The target is Cupin type-2 domain-containing protein.

Target sequence: MGDTSVKKVESRHSPKGEMGQKYLASGVRVAMRLWEDEPPAEAKPASTRDYETVGFVLKGRAELHLEGQTILLNPGDSWLVPRGASHTYKILETFSAVEATSPVSSAHGRDEHEAPKGAKA

Starting nanobody, numbered sequentially along the chain: EVQLVESGGGLVQPGGSLRLSCAASGFTFSSNAMSWVRQAPGKGLEWIGRIYSKGVAYYNPSLKSLVTISRDNSKNTLYLQMNSLRAEDTATYYCAKPGGYVIVAPDSIDGLDYWGQGTTVTVSS

Modelled complex:
Amino acid sequence: MGDTSVKKVESRHSPKGEMGQKYLASGVRVAMRLWEDEPPAEAKPASTRDYETVGFVLKGRAELHLEGQTILLNPGDSWLVPRGASHTYKILETFSAVEATSPVSSAHGRDEHEAPKGAKA
Amino acid sequence: EVQLVESGGGLVQPGGSLRLSCAASGFTFSSNAMSWVRQAPGKGLEWIGRIYSKGVAYYNPSLKSLVTISRDNSKNTLYLQMNSLRAEDTATYYCAKPGGYVIVAPDSIDGLDYWGQGTTVTVSS
């Protein structure tokens, strides 16, 4: 049975994962995470995840490299990374975005081998 | 130039099995998602499934029990294994590849820009 209370997570107190993203609100099936002011960087090696991700760009610019395609992400754009798709990002300009994942990315260690031991808000 | 060539079609009896192949050239096959699509005589296109470069596949739910998509990246070849074939599986089978996108859009299906010529499968007694 799910929790019926309203929950709020303040991003400045959110735990971070190994990739530096902040974990935001999380429900049973969907969770949010935040990329906050990621500096320009070359693409890391591509990887796959066992969840799907949708994202929305707040500011900055990035390239999504996904399954042989390069997709430019500008402020106001949204994107999809399907479960199992090989992908990576190249940060072009200091980049901020919000993402939602299904299933929940932080549960069961889906983002990394070690679940984050988040500093509590 | 992207080229996709399907093969392995033919006549098969109901209940039989068949493996189709798609030989790919003109792009980095091992970095690209690939799809299978079919068209029965007089019908529209029916998506069979998609396989990503690392082997994760997604299937049309109505066909999931009948088909398995695989790939051999060292041979630039995509495969469709079909089992327990029925007369309604008679169709032309195509492999397809997404093209490049300049716009971030949620509709990745629209990007099946490259198609093979198709290979025909007839399921008949």

All structures and rankings here are computed predictions, not laboratory measurements.

## Trial 1: N32Y and V56H

The binder's N32, in CDR1, grazes target E67 and G68, while V56 in CDR2 rests against target G84. With N32Y and V56H together, the design ranks lower than the start. No reliable pose emerges, so the contacts offer no explanation, and this trial cannot separate the edits.

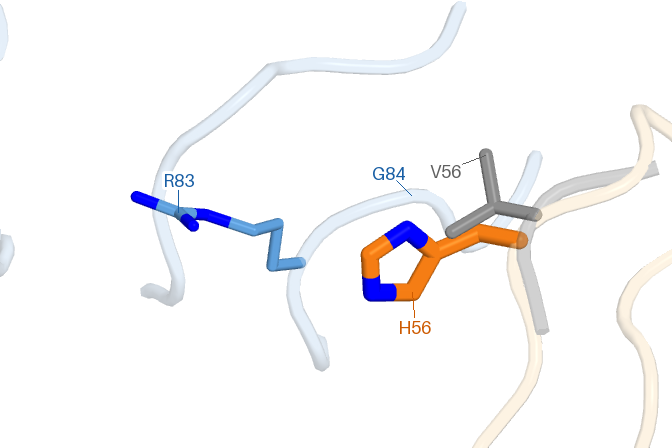
V56H beside target R83 and G84, with the old side chain in gray, the new one in orange and target residues in blue. Here and below, any dashes link polar atoms that lie close in one sampled model; the discussion ignores those that don't recur across predictions.

## Trial 2: A33T and Y101H

A33T changes a CDR1 residue that touches target E67 and hydrogen-bonds to it through the backbone. Y101H replaces a CDR3 ring lying against target Q69. The pair ranks lower than the start. Its placement is uncertain, and either edit could be responsible.

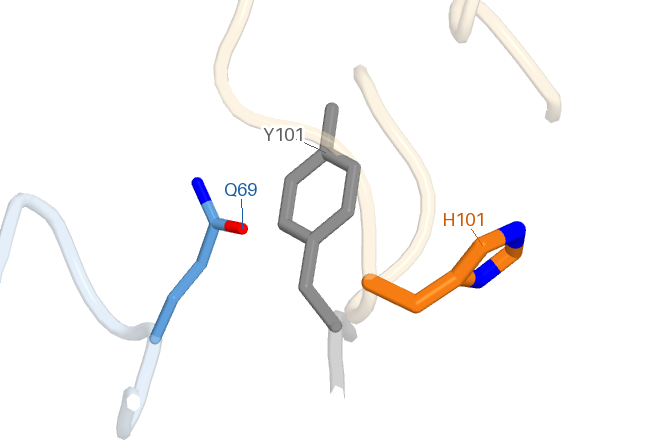
Y101H next to target Q69.

## Trial 3: S31T

S31T adds a methyl group in CDR1, where serine makes a backbone-to-backbone hydrogen bond with target G68. The ranking is essentially unchanged, so the start remains the running best. Threonine keeps the bond, probably because it involves only main-chain atoms.

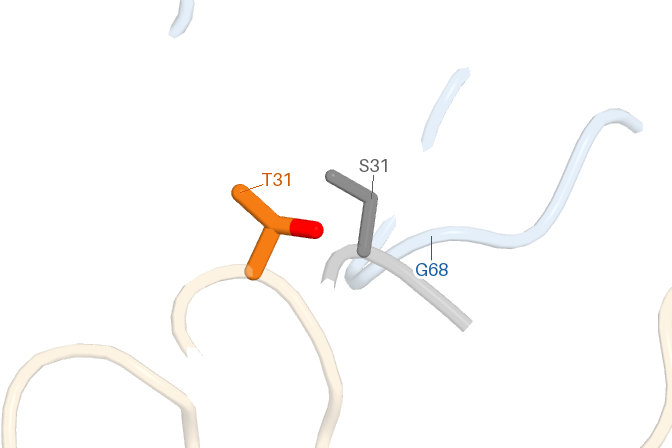
S31T next to target G68.

## Trial 4: V56Q

V56Q puts a longer, polar side chain where valine meets target G84. This design ranks about level with the start and is not kept. Glutamine still touches G84 and also reaches target R83, hydrogen-bonding to it. That gain may be offset by the cost of ordering a flexible side chain.

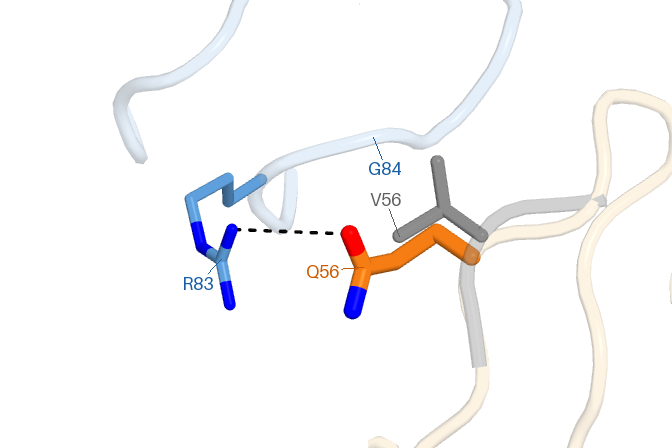
V56Q with target R83 and G84.

## Trial 5: Y101S

Y101S removes the CDR3 ring that leans on target Q69. The design ranks higher and becomes the running best. Serine only brushes target Q69 and I71, but the pose shifts and binder I103 gains contact with target L66. Losing the ring plausibly lets CDR3 settle against the target's hydrophobic strand residues.

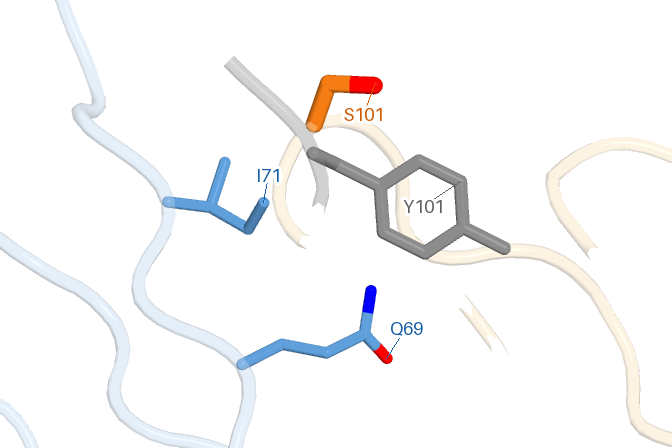
Y101S with target Q69 and I71.

## Trial 6: S53R

In CDR2, S53R replaces a serine whose backbone and side chain hydrogen-bond to target E67. It ranks far lower than the running best, with no dependable pose. Although arginine complements glutamate in charge, it is probably too long to reproduce the close geometry of the hydroxyl.

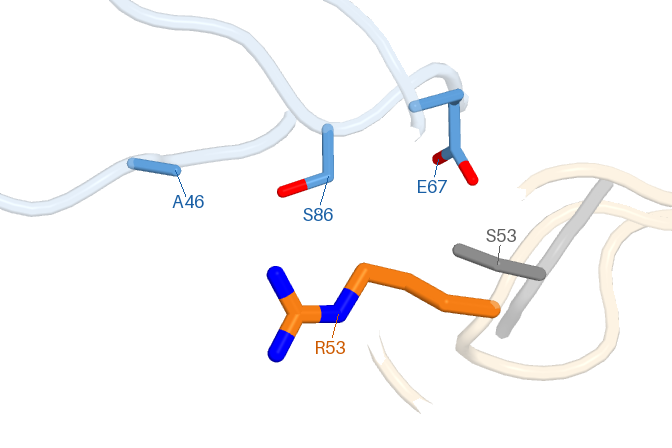
S53R among target A46, E67 and S86.

## Trial 7: Y59E and I103V

Y59E alters a CDR2 residue with no lasting target contact. I103V shortens a CDR3 side chain that sits against target L64, L66, Q69 and I71. Together they rank higher, and both are carried forward. Binder E59 stays off the interface, while V103 contacts target L66, I71 and P82. Valine may fit this hydrophobic patch better, though neither edit is tested alone.

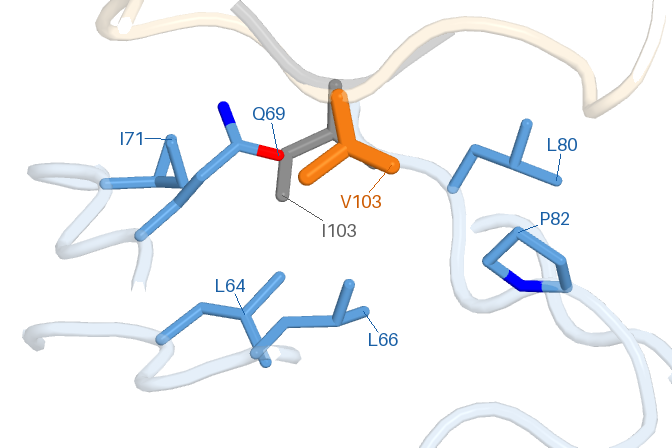
I103V with target L64, L66, Q69, I71, L80 and P82.

## Trial 8: Y58I

The binder's Y58, in CDR2, hydrogen-bonds to the backbone of target R83, and Y58I makes it aliphatic. The result ranks far lower than the running best and cannot be placed confidently. Isoleucine has neither tyrosine's reach nor its hydroxyl, which likely costs that bond.

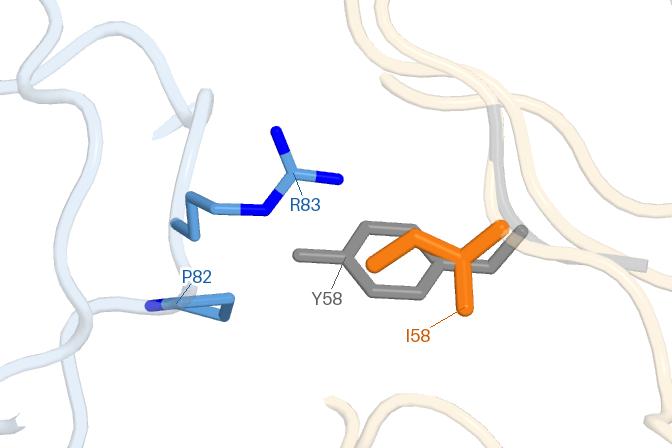
Y58I near target P82 and R83.

## Trial 9: P98N

P98N exchanges a proline at the base of CDR3, in contact with target Q69, for a more flexible, polar residue. A far lower ranking follows, and the edit is dropped. There is no trustworthy pose to inspect, but proline's rigidity may help shape the loop.

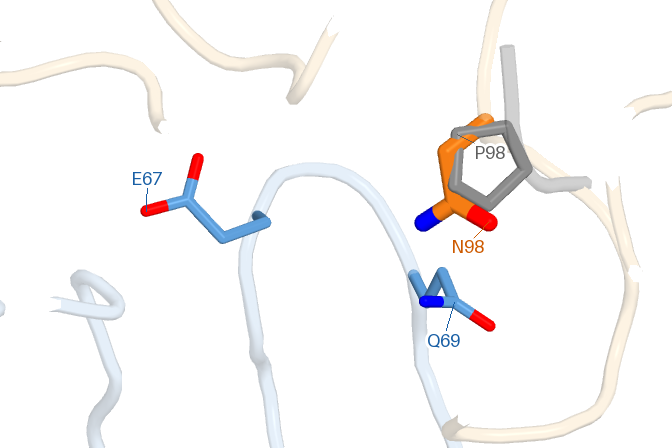
P98N near target E67 and Q69.

## Trial 10: Y52H and S101G

Y52H shrinks a CDR2 ring spanning target E67, P82, G84 and A85, while S101G removes a side chain that skims target Q69 and I71. Against the running best, this ranks far lower. The pose is unresolved, so lost ring contact and a looser CDR3 are only candidate explanations.

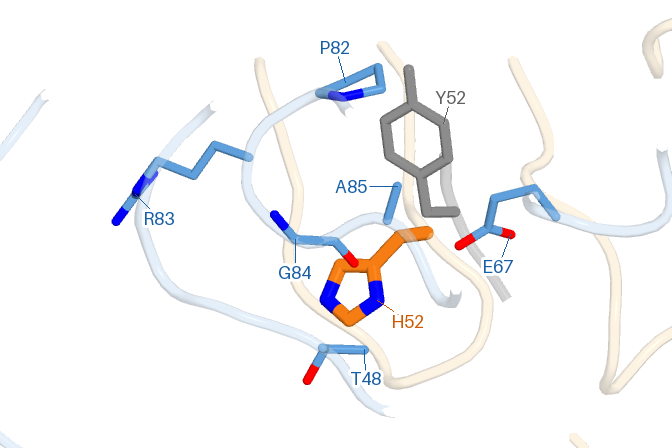
Y52H with target E67, P82, G84, A85 and their neighbors.

## Trial 11: A105R

A105R places a long, positive side chain in CDR3, where alanine just reaches target L80. It ranks higher and joins the running best. Arginine itself still only grazes L80, but binder Y58 now lies against target R83, and binder V103 against L80. The benefit seems indirect, as arginine's own contacts do not explain it.

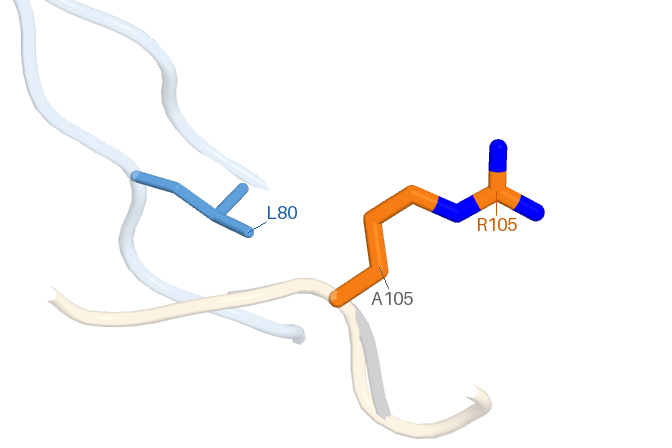
A105R next to target L80.

## Trial 12: N32H and Y58D

N32H changes the asparagine grazing target E67 and G68. Y58D replaces the tyrosine that rests on target R83 and bonds to its backbone. The combination ranks far lower than the running best. Binder H32 meets target G68, but D58 has no steady contact. Binder G100 also loses its backbone bond to target Q69, and V103 leaves target L66 and L80. Losing tyrosine is a plausible cause given Y58I, though N32H may contribute.

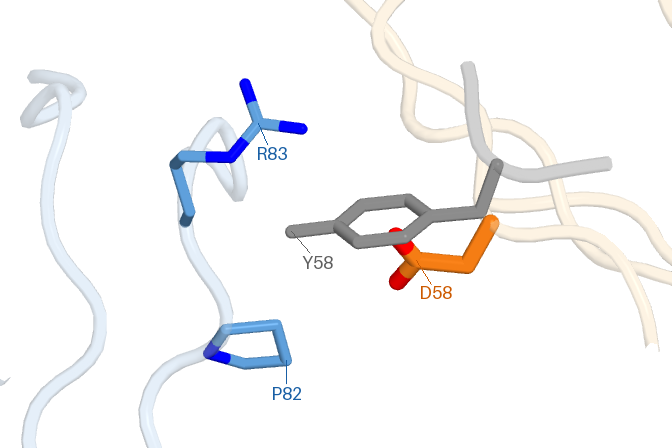
Y58D near target P82 and R83.

## Trial 13: Y52L

Y52L swaps the ring covering target E67, P82, G84 and A85 for a branched hydrophobe. This ranks far lower and is discarded. Leucine misses P82 while keeping the rest. Binder Y58 shifts its packing from target R83 to P82, and binder V103 loses target L66 and L80. The broad ring probably helps seat the neighboring loops.

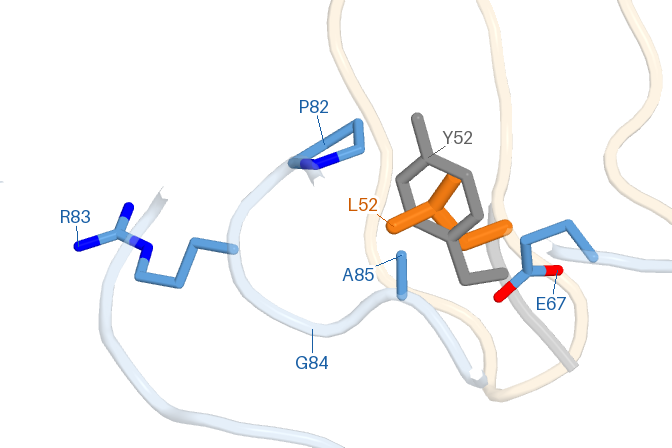
Y52L with target E67, P82, R83, G84 and A85.

## Trial 14: V56W and R105E

V56W enlarges the residue on target G84, and R105E reverses the charge beside target L80. The design ranks far lower than the running best. Tryptophan contacts target D50, R83, G84, A115, A119 and K120 and bonds to the backbone of P116, while binder E105 still skims L80. However, binder Y58 loses its packing on R83, G100 its bond to target Q69, and V103 its contact with target L66. The added contacts apparently fail to compensate, and either edit could cause the disruption.

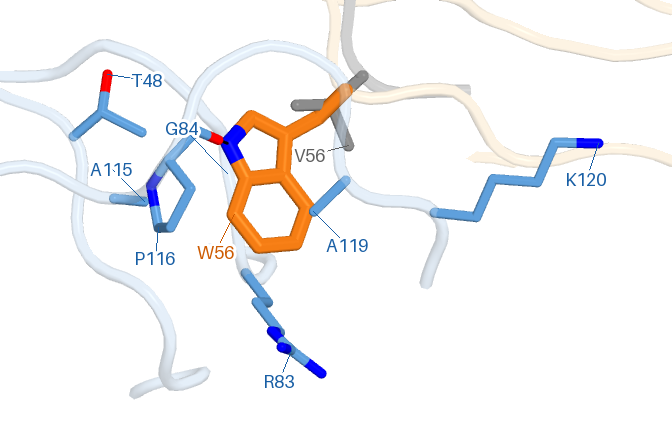
V56W with target T48, R83, G84, A115, P116, A119 and K120.

## Trial 15: V103W

V103W brings a large ring to where valine nestles among target L66, I71, L80 and P82. The ranking is far lower, so valine stays. Tryptophan retains only I71, binder Y58 stops packing against target R83, and binder G100 loses its bond to target Q69. The patch seems unable to accommodate so much bulk.

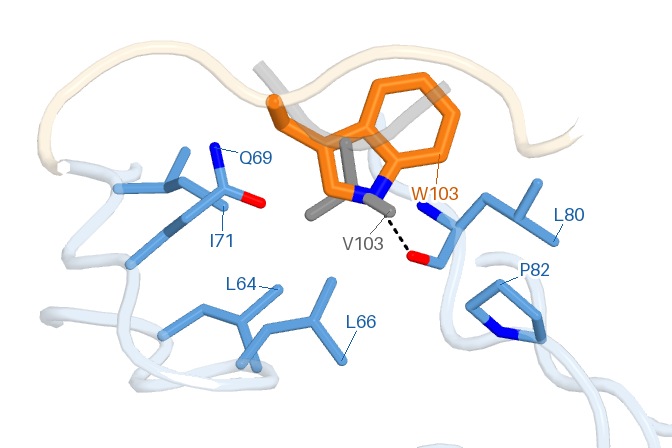
V103W with target L66, I71, L80, P82 and their neighbors.

## Trial 16: N32S and G100N

N32S shortens the residue brushing target E67 and G68. G100N adds a side chain to the CDR3 glycine whose backbone bonds to target Q69. These edits rank far lower than the running best. Binder S32 just touches E67, and N100 bonds backbone-to-backbone with target T70 instead. Binder V102 loses its backbone bond to Q69, V103 leaves target L80, and P106 leaves target P82. This suggests a displaced CDR3, without isolating either edit.

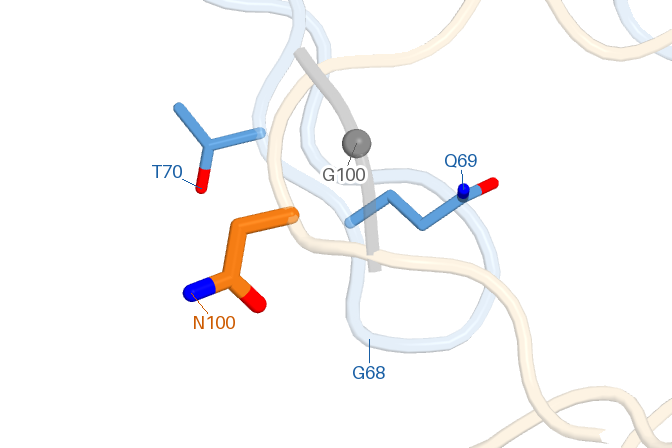
G100N near target G68, Q69 and T70, with the old binder laid onto the new pose.

## Trial 17: N32Y

N32Y, now alone, enlarges the asparagine lightly touching target E67 and G68. It ranks far lower than the running best. Tyrosine presses against G68 and bonds to its backbone, but binder V102 loses its bond to target Q69, and V103 loses target L66 and P82. Extra bulk in CDR1 may lever CDR3 out of place.

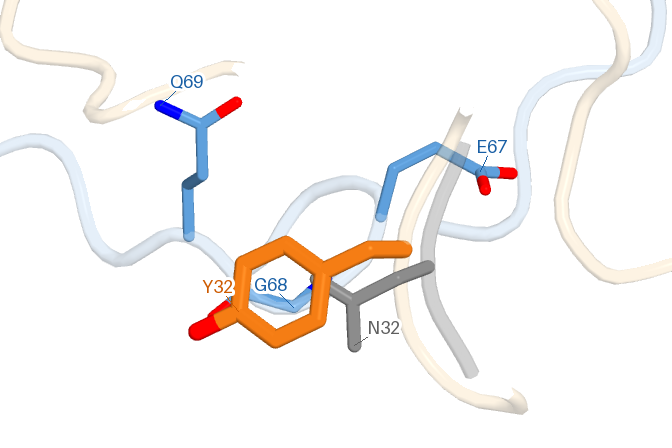
N32Y with target E67, G68 and Q69.

## Trial 18: S31L and V103Y

S31L changes the serine whose backbone bonds to target G68, and V103Y replaces the valine among target L66, I71, L80 and P82. Compared with the running best, the pair ranks far lower. Binder L31 keeps the bond, but Y103 retains only I71 and L80, and binder V102 no longer bonds to target Q69. Excess bulk at 103 would agree with V103W, although S31L cannot be cleared.

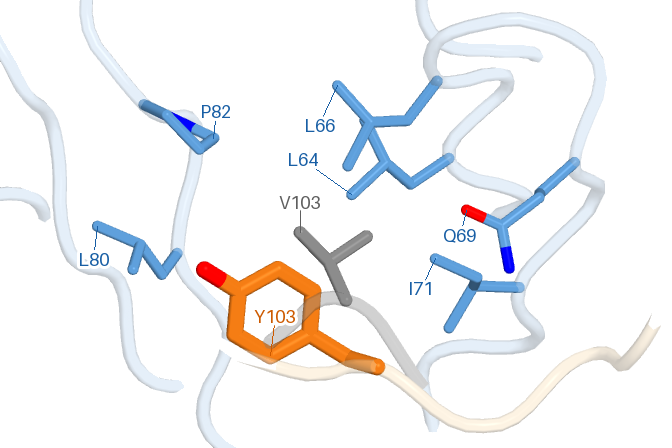
V103Y with target L66, Q69, I71, L80 and their neighbors.

## What the predictions favor

The best design overall comes from trial 11. It carries Y59E, Y101S, I103V and A105R, ranks far higher than the start, and has a confidently predicted interface.

Final sequence: EVQLVESGGGLVQPGGSLRLSCAASGFTFSSNAMSWVRQAPGKGLEWIGRIYSKGVAYENPSLKSLVTISRDNSKNTLYLQMNSLRAEDTATYYCAKPGGSVVVRPDSIDGLDYWGQGTTVTVSS

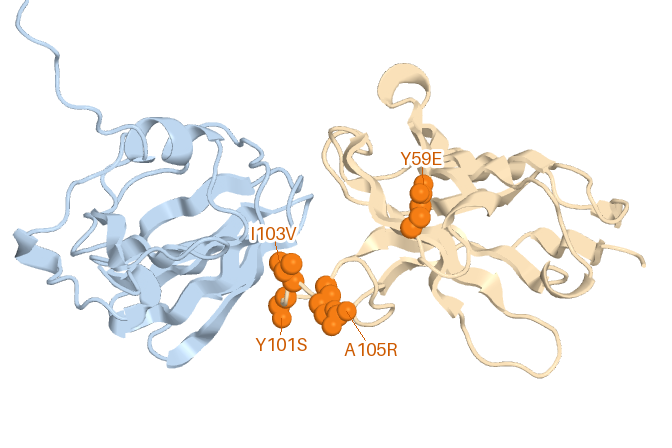
The final complex, with the target pale blue, the binder pale orange and side chains that differ from the start as orange spheres.

The predictions favor a binder that meets target E67, G68 and Q69 largely through its backbone, using S31, A33, S53, G100 and V102. A short hydroxyl side chain at binder 53 suits target E67. Tyrosines at binder 52 and 58 engage the target loop from P82 to A85, and a compact hydrophobe at 103 fits target L66, I71, L80 and P82.

Supporting binder positions favor proline at 98, serine over tyrosine at 101 and arginine over alanine at 105, while threonine at 31 and glutamine at 56 are tolerated. The changes to avoid are bulky residues at 32, 53 or 103, loss of either CDR2 interface tyrosine, and new contacts gained at the expense of CDR3's modelled fit against target Q69 and the hydrophobic patch.